# Substitutions in a minibinder against aspartate kinase

The target was aspartate kinase from an unclassified Acidobacteriota bacterium, possibly just one domain of it.

Target sequence: MAAPTRHLELSLLPEHFAISRLAGDSPIPQWATKGPFFSVTRTGDELSVVTELSLVPAGVHSQPGWRVLKVQGPFVLSEVGVLAALAKPLAEARISLFAVSTFDTDYLLVVSETLPVALAALERAGHTIHRSKAE

Starting binder sequence: GKSLAQIFKELMDKSYAKVMSGKLSLEQAMKQFAKDFPKEASGLSKKNQRIAKYVAAAVLDVYDQLPGKGDSEPNIKELFEFMQEILNEIEDMQ

Co-folded model of the target and the binder:
Amino acid sequence: MAAPTRHLELSLLPEHFAISRLAGDSPIPQWATKGPFFSVTRTGDELSVVTELSLVPAGVHSQPGWRVLKVQGPFVLSEVGVLAALAKPLAEARISLFAVSTFDTDYLLVVSETLPVALAALERAGHTIHRSKAE
Amino acid sequence: GKSLAQIFKELMDKSYAKVMSGKLSLEQAMKQFAKDFPKEASGLSKKNQRIAKYVAAAVLDVYDQLPGKGDSEPNIKELFEFMQEILNEIEDMQ
Repeated sequence: MAAPTRHLELSLLPEHFAISRLAGDSPIPQWATKGPFFSVTRTGDELSVVTELSLVPAGVHSQPGWRVLKVQGPFVLSEVGVLAALAKPLAEARISLFAVSTFDTDYLLVVSETLPVALAALERAGHTIHRSKAE
Repeated sequence: GKSLAQIFKELMDKSYAKVMSGKLSLEQAMKQFAKDFPKEASGLSKKNQRIAKYVAAAVLDVYDQLPGKGDSEPNIKELFEFMQEILNEIEDMQ
């Protein structure tokens, strides 16, 4: 018997984001931890920062023009197939994604110019997209 | 000047009419759309030009994934419903 089709609900965050790269030994700058959504990941090679675009100072090595889709959760950590159910239709539409997983859920980042295609692909796959009111 | 959404809608409607009249196959119509949409968007902002290129590629990719790739009524419906969803999202961005 075929497994049930996974239906997920996502929210498009109203803000525009950037992904910035700092040296792996950099202190976490104060601008990196502002706003309702940010992500800071340190490795031995880099400090990777996801923040609202408007918060990124001039001269920082960054890629602007990202939008964020929050998966409506929460999910237990053992949950299977949540990210895959979203990544597959995006890959089939040739949409690059940047993923941030949290304790409760996943956040998917896509380049703003791909957003019409990304949303259409997710809706075609049976998912629902909610828009947040912008400020 | 025409917006990106207006260009998309005009070309989508022309493609649909040609497919439903039998003047073009679905494949022919989508290949023509994918050529024309970026061309007609070339006078718009760079952002809109990039969107047009992504959209053209996406329409062809969905066509390539259709069962049998023929001009069946379900295939025509699925492809143009996908195109309508793209139009709605472009309009929301404008």

Every structure and outcome here reflects a computed view of the interface, not a lab measurement.

## 1. Arginine in place of Tyr54

With arginine in place of the binder's Tyr54, predicted binding went down. The tyrosine, on helix 3, had rested against target Glu113 and Thr114, and the mutant could not be placed reliably. The ring's broad surface probably mattered more than a possible charge pair, and the starting design remained the baseline.

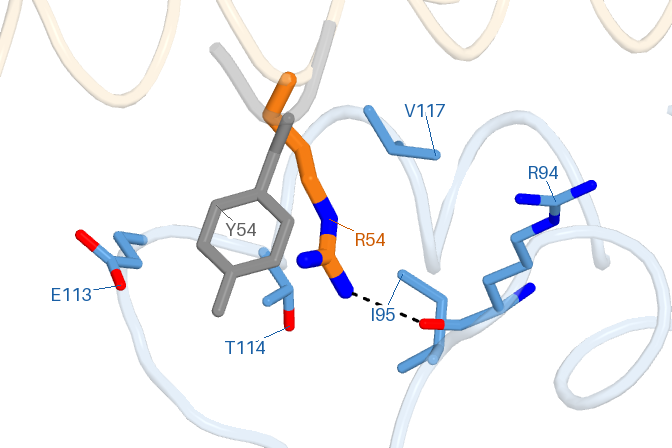
Arginine in place of binder Tyr54 near target Glu113, Thr114 and Val117, with the old side chain gray, the new one orange and target residues blue. Throughout, dashed lines are the polar contacts of just the one model drawn; the discussion ignores those that don't recur across predictions.

## 2. Histidine in place of Ile86

Honestly, the mutant with histidine in place of Ile86 looked like a big step backward in the prediction. The isoleucine, on helix 4, had only grazed target Pro116 and Ala120, yet histidine left no convincing complex. A rigid, polar ring may have suited that nonpolar patch poorly.

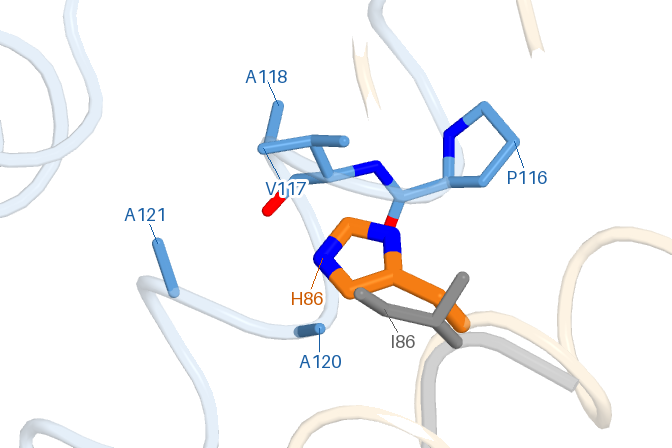
Histidine in place of binder Ile86, laid onto the baseline's pose near target Pro116, Val117 and Ala120.

## 3. Leucine in place of Ile90

Leucine in place of Ile90 was expected to leave binding about as it was. Both side chains leaned on target Pro116, so either hydrophobic shape apparently served. The baseline kept isoleucine.

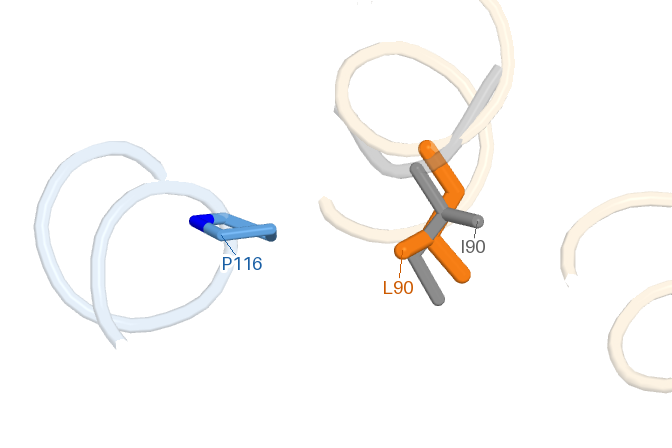
Leucine in place of binder Ile90, beside target Pro116.

## 4. Glutamate in place of Ile51

The mutant with glutamate in place of Ile51 was predicted to be strongly affinity-lowering. Isoleucine had sat against target Glu113, while glutamate gave no dependable binding arrangement. Lost hydrophobic packing was a likely cause, perhaps compounded by putting two acids together.

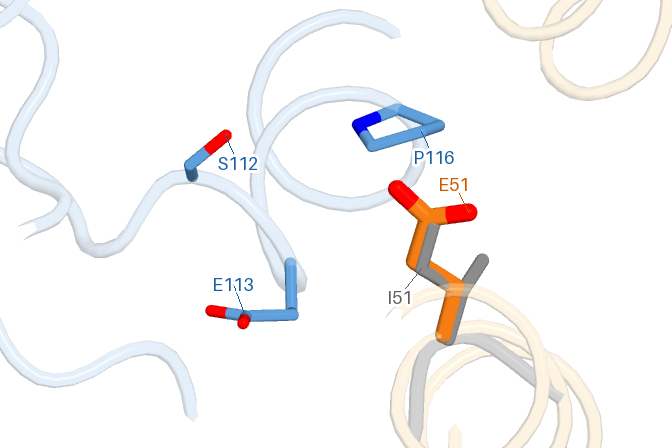
Glutamate in place of binder Ile51, near target Ser112, Glu113 and Pro116.

## 5. Glutamine in place of Glu89

With glutamine in place of Glu89, modelled binding stayed put. Glutamine kept the contacts with target Pro116 and Leu119, added Ala120 and removed a negative charge near target Glu123. However, the salt bridge to target Arg131 became a hydrogen bond, and binder Asp92 lost its own bridge to that arginine. The gains and losses may have cancelled, and the substitution was not kept.

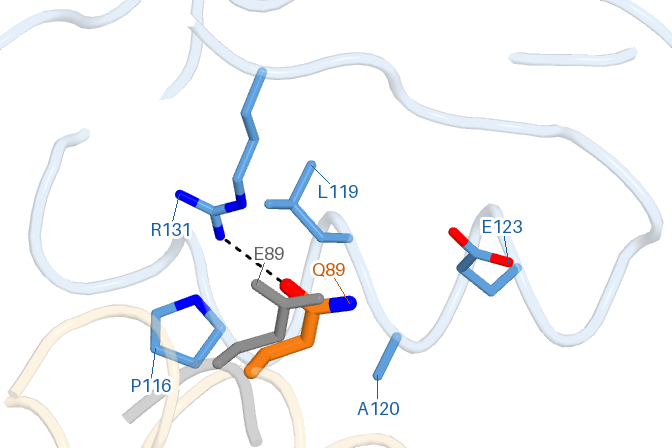
Glutamine in place of binder Glu89, with target Pro116, Leu119, Ala120, Glu123 and Arg131.

## 6. Methionine in place of Ile86

The mutant with methionine in place of Ile86 looked like an improvement in the prediction. Where isoleucine had hardly reached the target, methionine settled against its Pro116 and Val117, suggesting that a longer, flexible chain filled a nonpolar gap. Binder Gln65 also gained a hydrogen bond to target Arg124, and binder Glu89 reached target Leu115. This became the baseline.

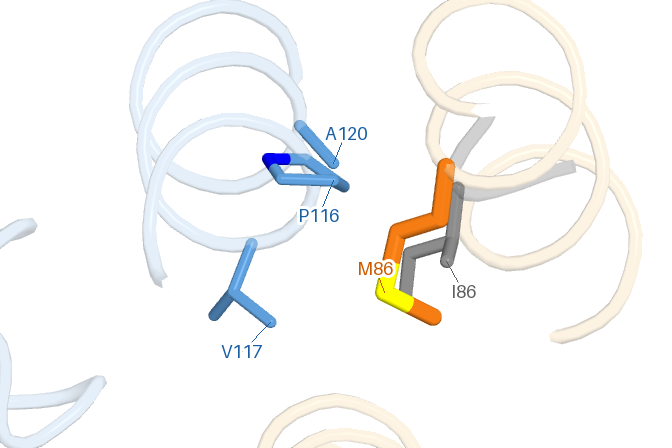
Methionine in place of binder Ile86, near target Pro116, Val117 and Ala120.

## 7. Arginine in place of Ile51

Arginine in place of Ile51 was expected to weaken binding sharply. Isoleucine's contact with target Glu113 gave way to an uncertain placement, even though arginine offered the complementary charge. Since both charges had now fared badly, the position seemed to need nonpolar packing.

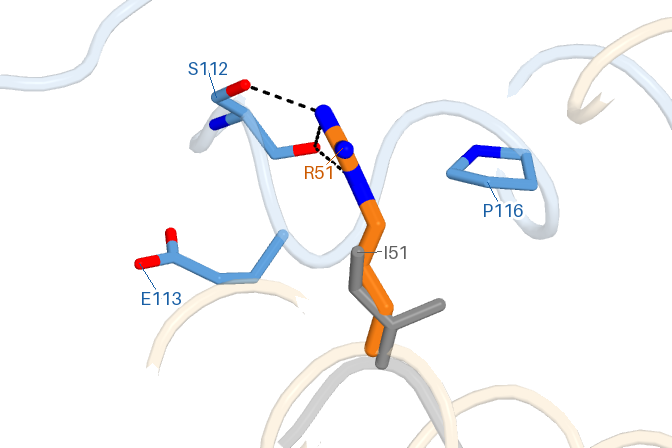
Arginine in place of binder Ile51, near target Ser112, Glu113 and Pro116.

## 8. Alanine in place of Glu89

The mutant with alanine in place of Glu89 was computed to be affinity-enhancing. Glutamate had touched target Leu115, Pro116 and Leu119 and paired with Arg131, whereas alanine touched only Pro116. Those losses did not explain the gain, though removing an acid from a largely nonpolar patch may have helped. Ala89 joined Met86 in the baseline.

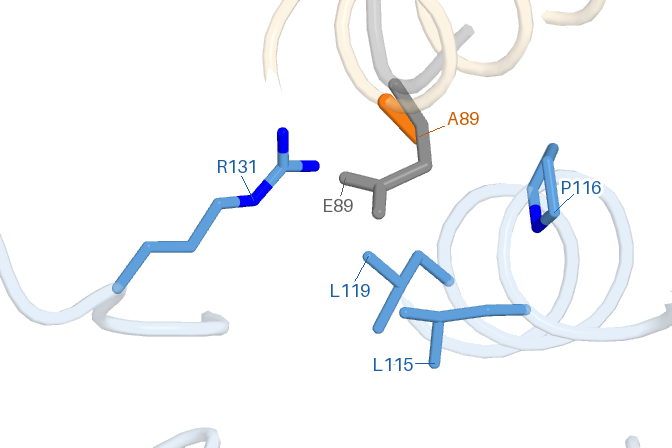
Alanine in place of binder Glu89, with target Leu115, Pro116, Leu119 and Arg131.

## 9. Arginine in place of Glu85

With arginine in place of Glu85, predicted binding went down a long way. Glutamate had lain against target Ala120 and the like-charged Glu123. Arginine formed a salt bridge with Glu123 and reached target Thr128, but the binder shifted. Its Tyr54 moved onto target Val117, Ala120 and Ala121, and target Glu113 lost its interactions with binder Arg50, Ile51 and Tyr54. The new charge pair apparently came at the cost of a more valuable anchor.

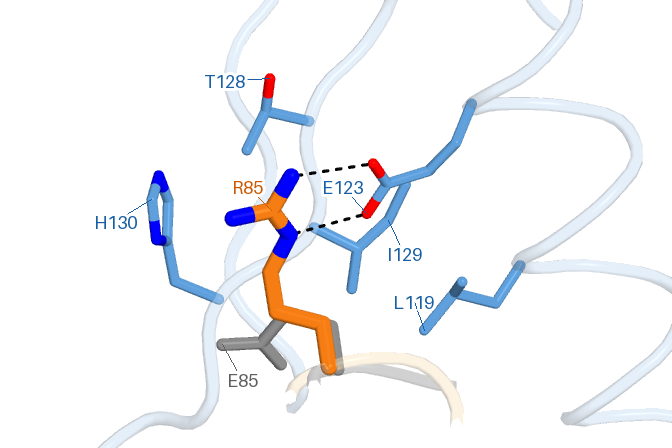
Arginine in place of binder Glu85 near target Glu123 and Thr128, with the old binder laid onto the new pose.

## 10. Leucine in place of Met86

Honestly, the modelled mutant with leucine in place of Met86 looked like a step backward. Leucine kept target Val117 but traded Pro116 for Ala120. New contacts from binder Ala89 to target Leu119 and binder Met93 to target Leu115 did not compensate, which suggested that reaching the proline mattered.

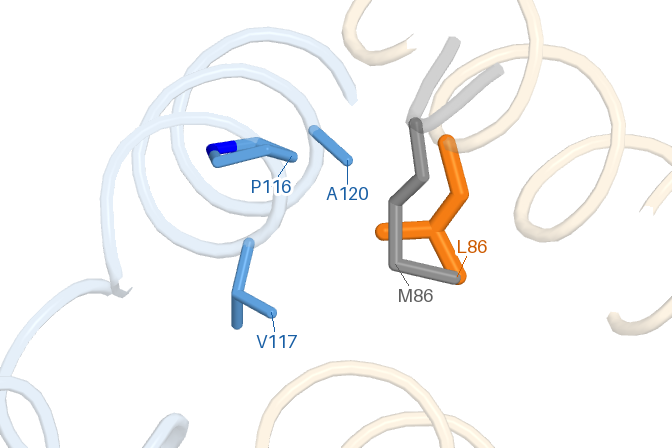
Leucine in place of binder Met86, near target Pro116, Val117 and Ala120.

## 11. Valine in place of Met86

Valine in place of Met86 was expected to weaken binding greatly. It met only target Ala120, giving up both Pro116 and Val117, while binder Val62 and Gln65 lost their interactions with target Arg124. Valine was probably too short, and its branching near the backbone is also less favorable in a helix.

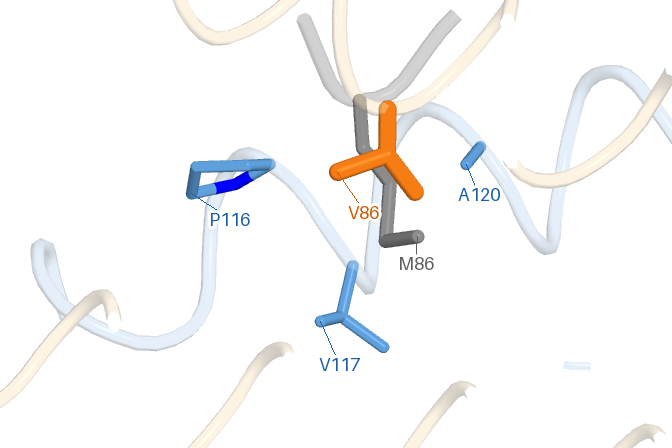
Valine in place of binder Met86, near target Pro116, Val117 and Ala120.

## 12. Valine in place of Glu78

The mutant with valine in place of Glu78 was predicted to be affinity-lowering. A salt bridge to target Arg124 dwindled to a glancing contact, and that arginine also lost its packing with binder Val62 and its hydrogen bond with binder Gln65. The acid may have held it in position for these neighbors.

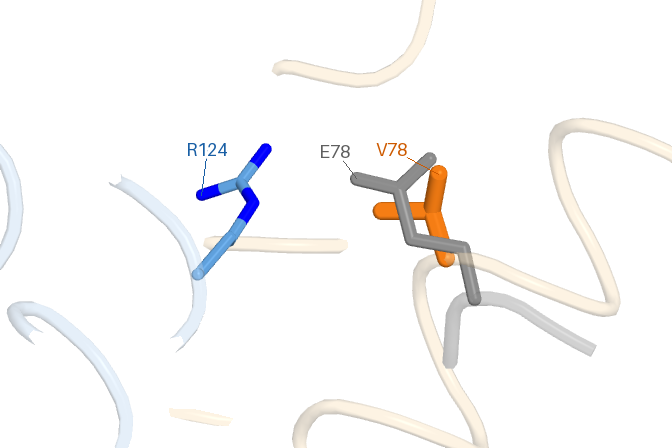
Valine in place of binder Glu78, beside target Arg124.

## 13. Aspartate in place of Ala89

With aspartate in place of Ala89, computed binding fell steeply. Alanine had fitted against target Pro116, but the mutant yielded no trustworthy complex. Aspartate plausibly held its charge close to the nonpolar patch, without the length that had let glutamate pair with target Arg131.

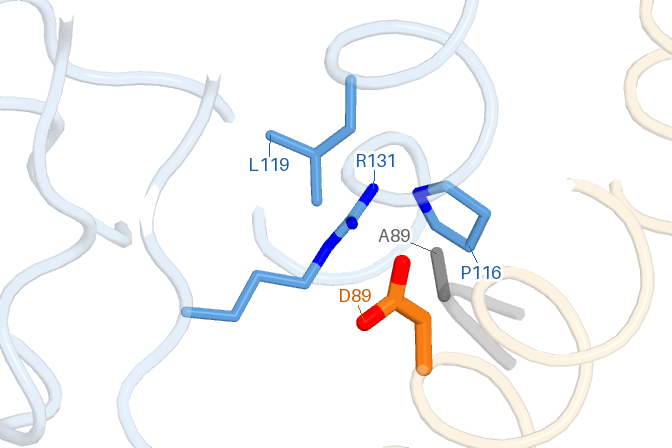
Aspartate in place of binder Ala89, with target Pro116, Leu119 and Arg131.

## 14. Isoleucine in place of Val62 and valine in place of Phe82

The mutant with isoleucine in place of Val62 and valine in place of Phe82 looked like a major setback in the prediction. Ile62 only brushed target Arg124, where valine had fitted closely. Val82 kept phenylalanine's contact with that arginine but lost target Ala120, and binder Met86 came off target Val117. Losing the large ring may have loosened the interface, but neither substitution was tried alone, so the blame could not be assigned.

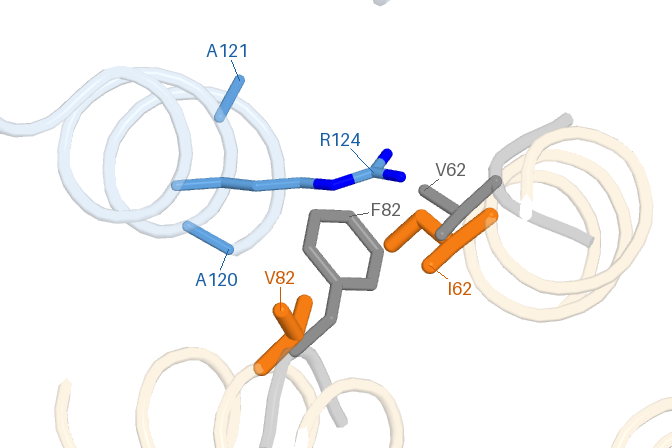
Valine in place of binder Phe82 and isoleucine in place of binder Val62, near target Ala120, Ala121 and Arg124.

## 15. Methionine in place of Ile51

Methionine in place of Ile51 was expected to improve binding. It preserved the contact with target Glu113 and extended to Pro116, while binder Met93 picked up target Leu115. Extra reach without added charge was the likely advantage. Met51 was carried into the baseline.

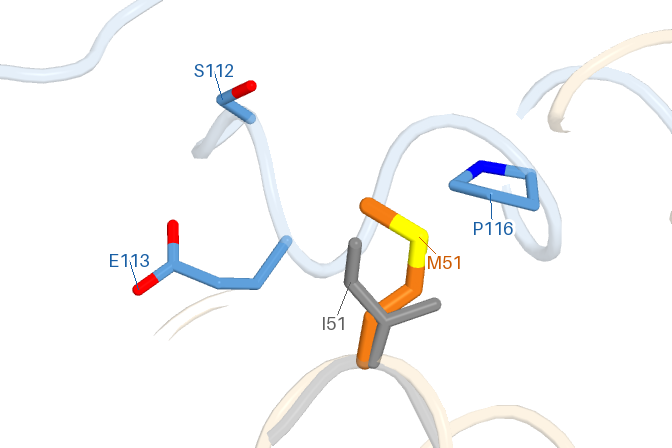
Methionine in place of binder Ile51, near target Ser112, Glu113 and Pro116.

## 16. Asparagine in place of Asp61

The mutant with asparagine in place of Asp61 was computed to be roughly affinity-preserving. A salt bridge with target Arg94 was exchanged for a hydrogen bond to the backbone of target Glu92. That seemed an even trade, and the baseline was unchanged.

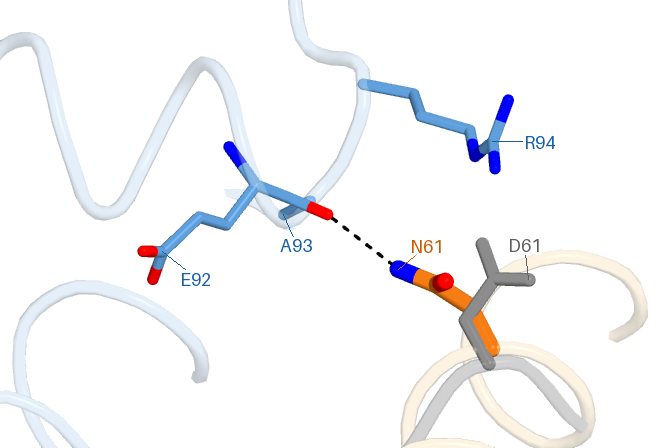
Asparagine in place of binder Asp61, near target Glu92, Ala93 and Arg94.

## 17. Leucine in place of Met86, alongside Met51

With leucine in place of Met86 in the baseline that now carried Met51, predicted binding went down again. As before, the side chain touched target Val117 and Ala120 but missed Pro116. Having binder Met51 on that proline apparently did not make up for it.

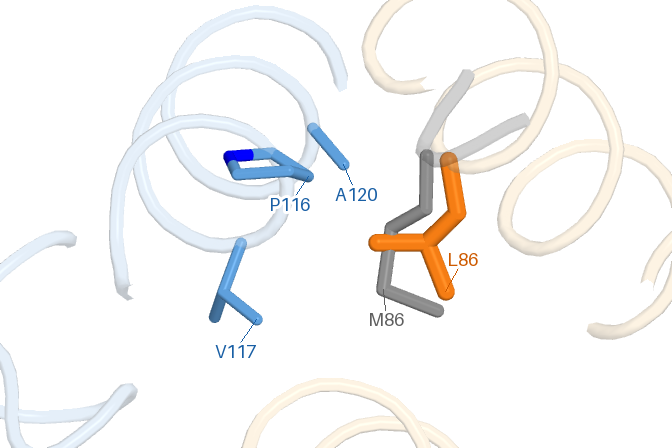
Leucine in place of binder Met86, with target Pro116, Val117 and Ala120.

## 18. Histidine in place of Met51

Honestly, the modelled mutant with histidine in place of Met51 looked like a large step backward. Methionine had spanned target Glu113 and Pro116, whereas histidine left the binder's position unresolved. This fitted the glutamate and arginine results, pointing again to a need for a nonpolar side chain.

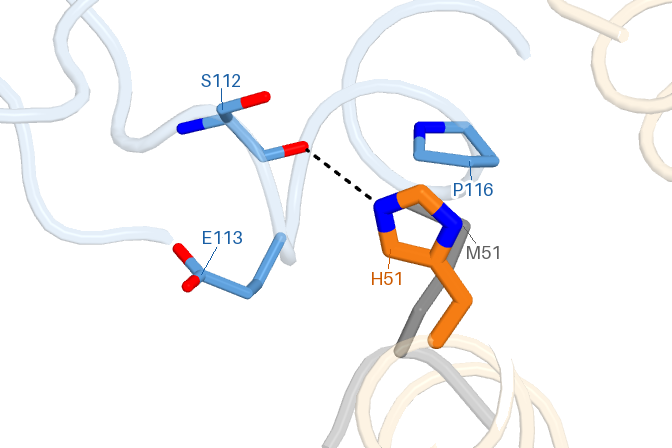
Histidine in place of binder Met51, near target Ser112, Glu113 and Pro116.

## 19. Asparagine in place of Asp61 and leucine in place of Glu85

Asparagine in place of Asp61 together with leucine in place of Glu85 was expected to improve binding. Asn61 again swapped the bridge with target Arg94 for a hydrogen bond to the target's Glu92 backbone, and binder Gln65 moved its hydrogen bond there from target Arg124. Leu85 kept the contacts with target Ala120 and Glu123, added Arg124 and removed the like-charge pairing with Glu123.

Since Asn61 alone had made little difference on the same baseline, leucine probably drove the gain, though the two could have cooperated. Unlike arginine, it seemed to relieve the repulsion without displacing the binder. Both substitutions were kept.

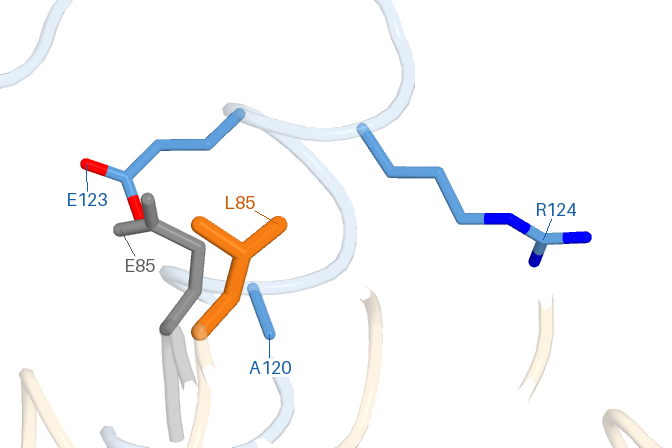
Leucine in place of binder Glu85, near target Ala120, Glu123 and Arg124.

## What the predictions favored

The best design was mutant 19, which carried Met51, Asn61, Leu85, Met86 and Ala89. It ranked far above the start, with a confidently predicted interface.

Final binder sequence: GKSLAQIFKELMDKSYAKVMSGKLSLEQAMKQFAKDFPKEASGLSKKNQRMAKYVAAAVLNVYDQLPGKGDSEPNIKELFEFMQLMLNAIEDMQ

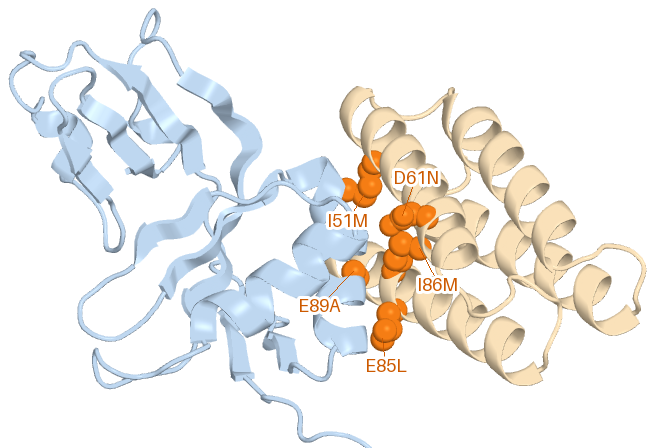
The whole final complex, with the target pale blue, the binder pale orange and the side chains that differ from the start as orange spheres.

The predictions favored nonpolar coverage of target Pro116, Val117 and Ala120 by binder helices 3 and 4. Long, flexible methionine did best at binder positions 51 and 86, reaching the proline from both. Of the residues tried, small alanine suited position 89, leucine suited 85 alongside Asn61, and either isoleucine or leucine served at 90.

Around that core, the favored designs kept binder Arg50 and Tyr54 on target Glu113, and binder Val62, Glu78 and Phe82 around target Arg124. Position 54 appeared to want its aromatic ring and 78 its negative charge, while 61 accepted either aspartate or asparagine.

The predictions argued against charged residues or histidine at binder position 51, histidine or shorter branched chains at 86, aspartate at 89, and the pairing of Ile62 with Val82. They also disfavored adding arginine at 51, 54 or 85, even with a target acid nearby: on this surface, keeping the packing intact appeared to be worth more than a new charge pair.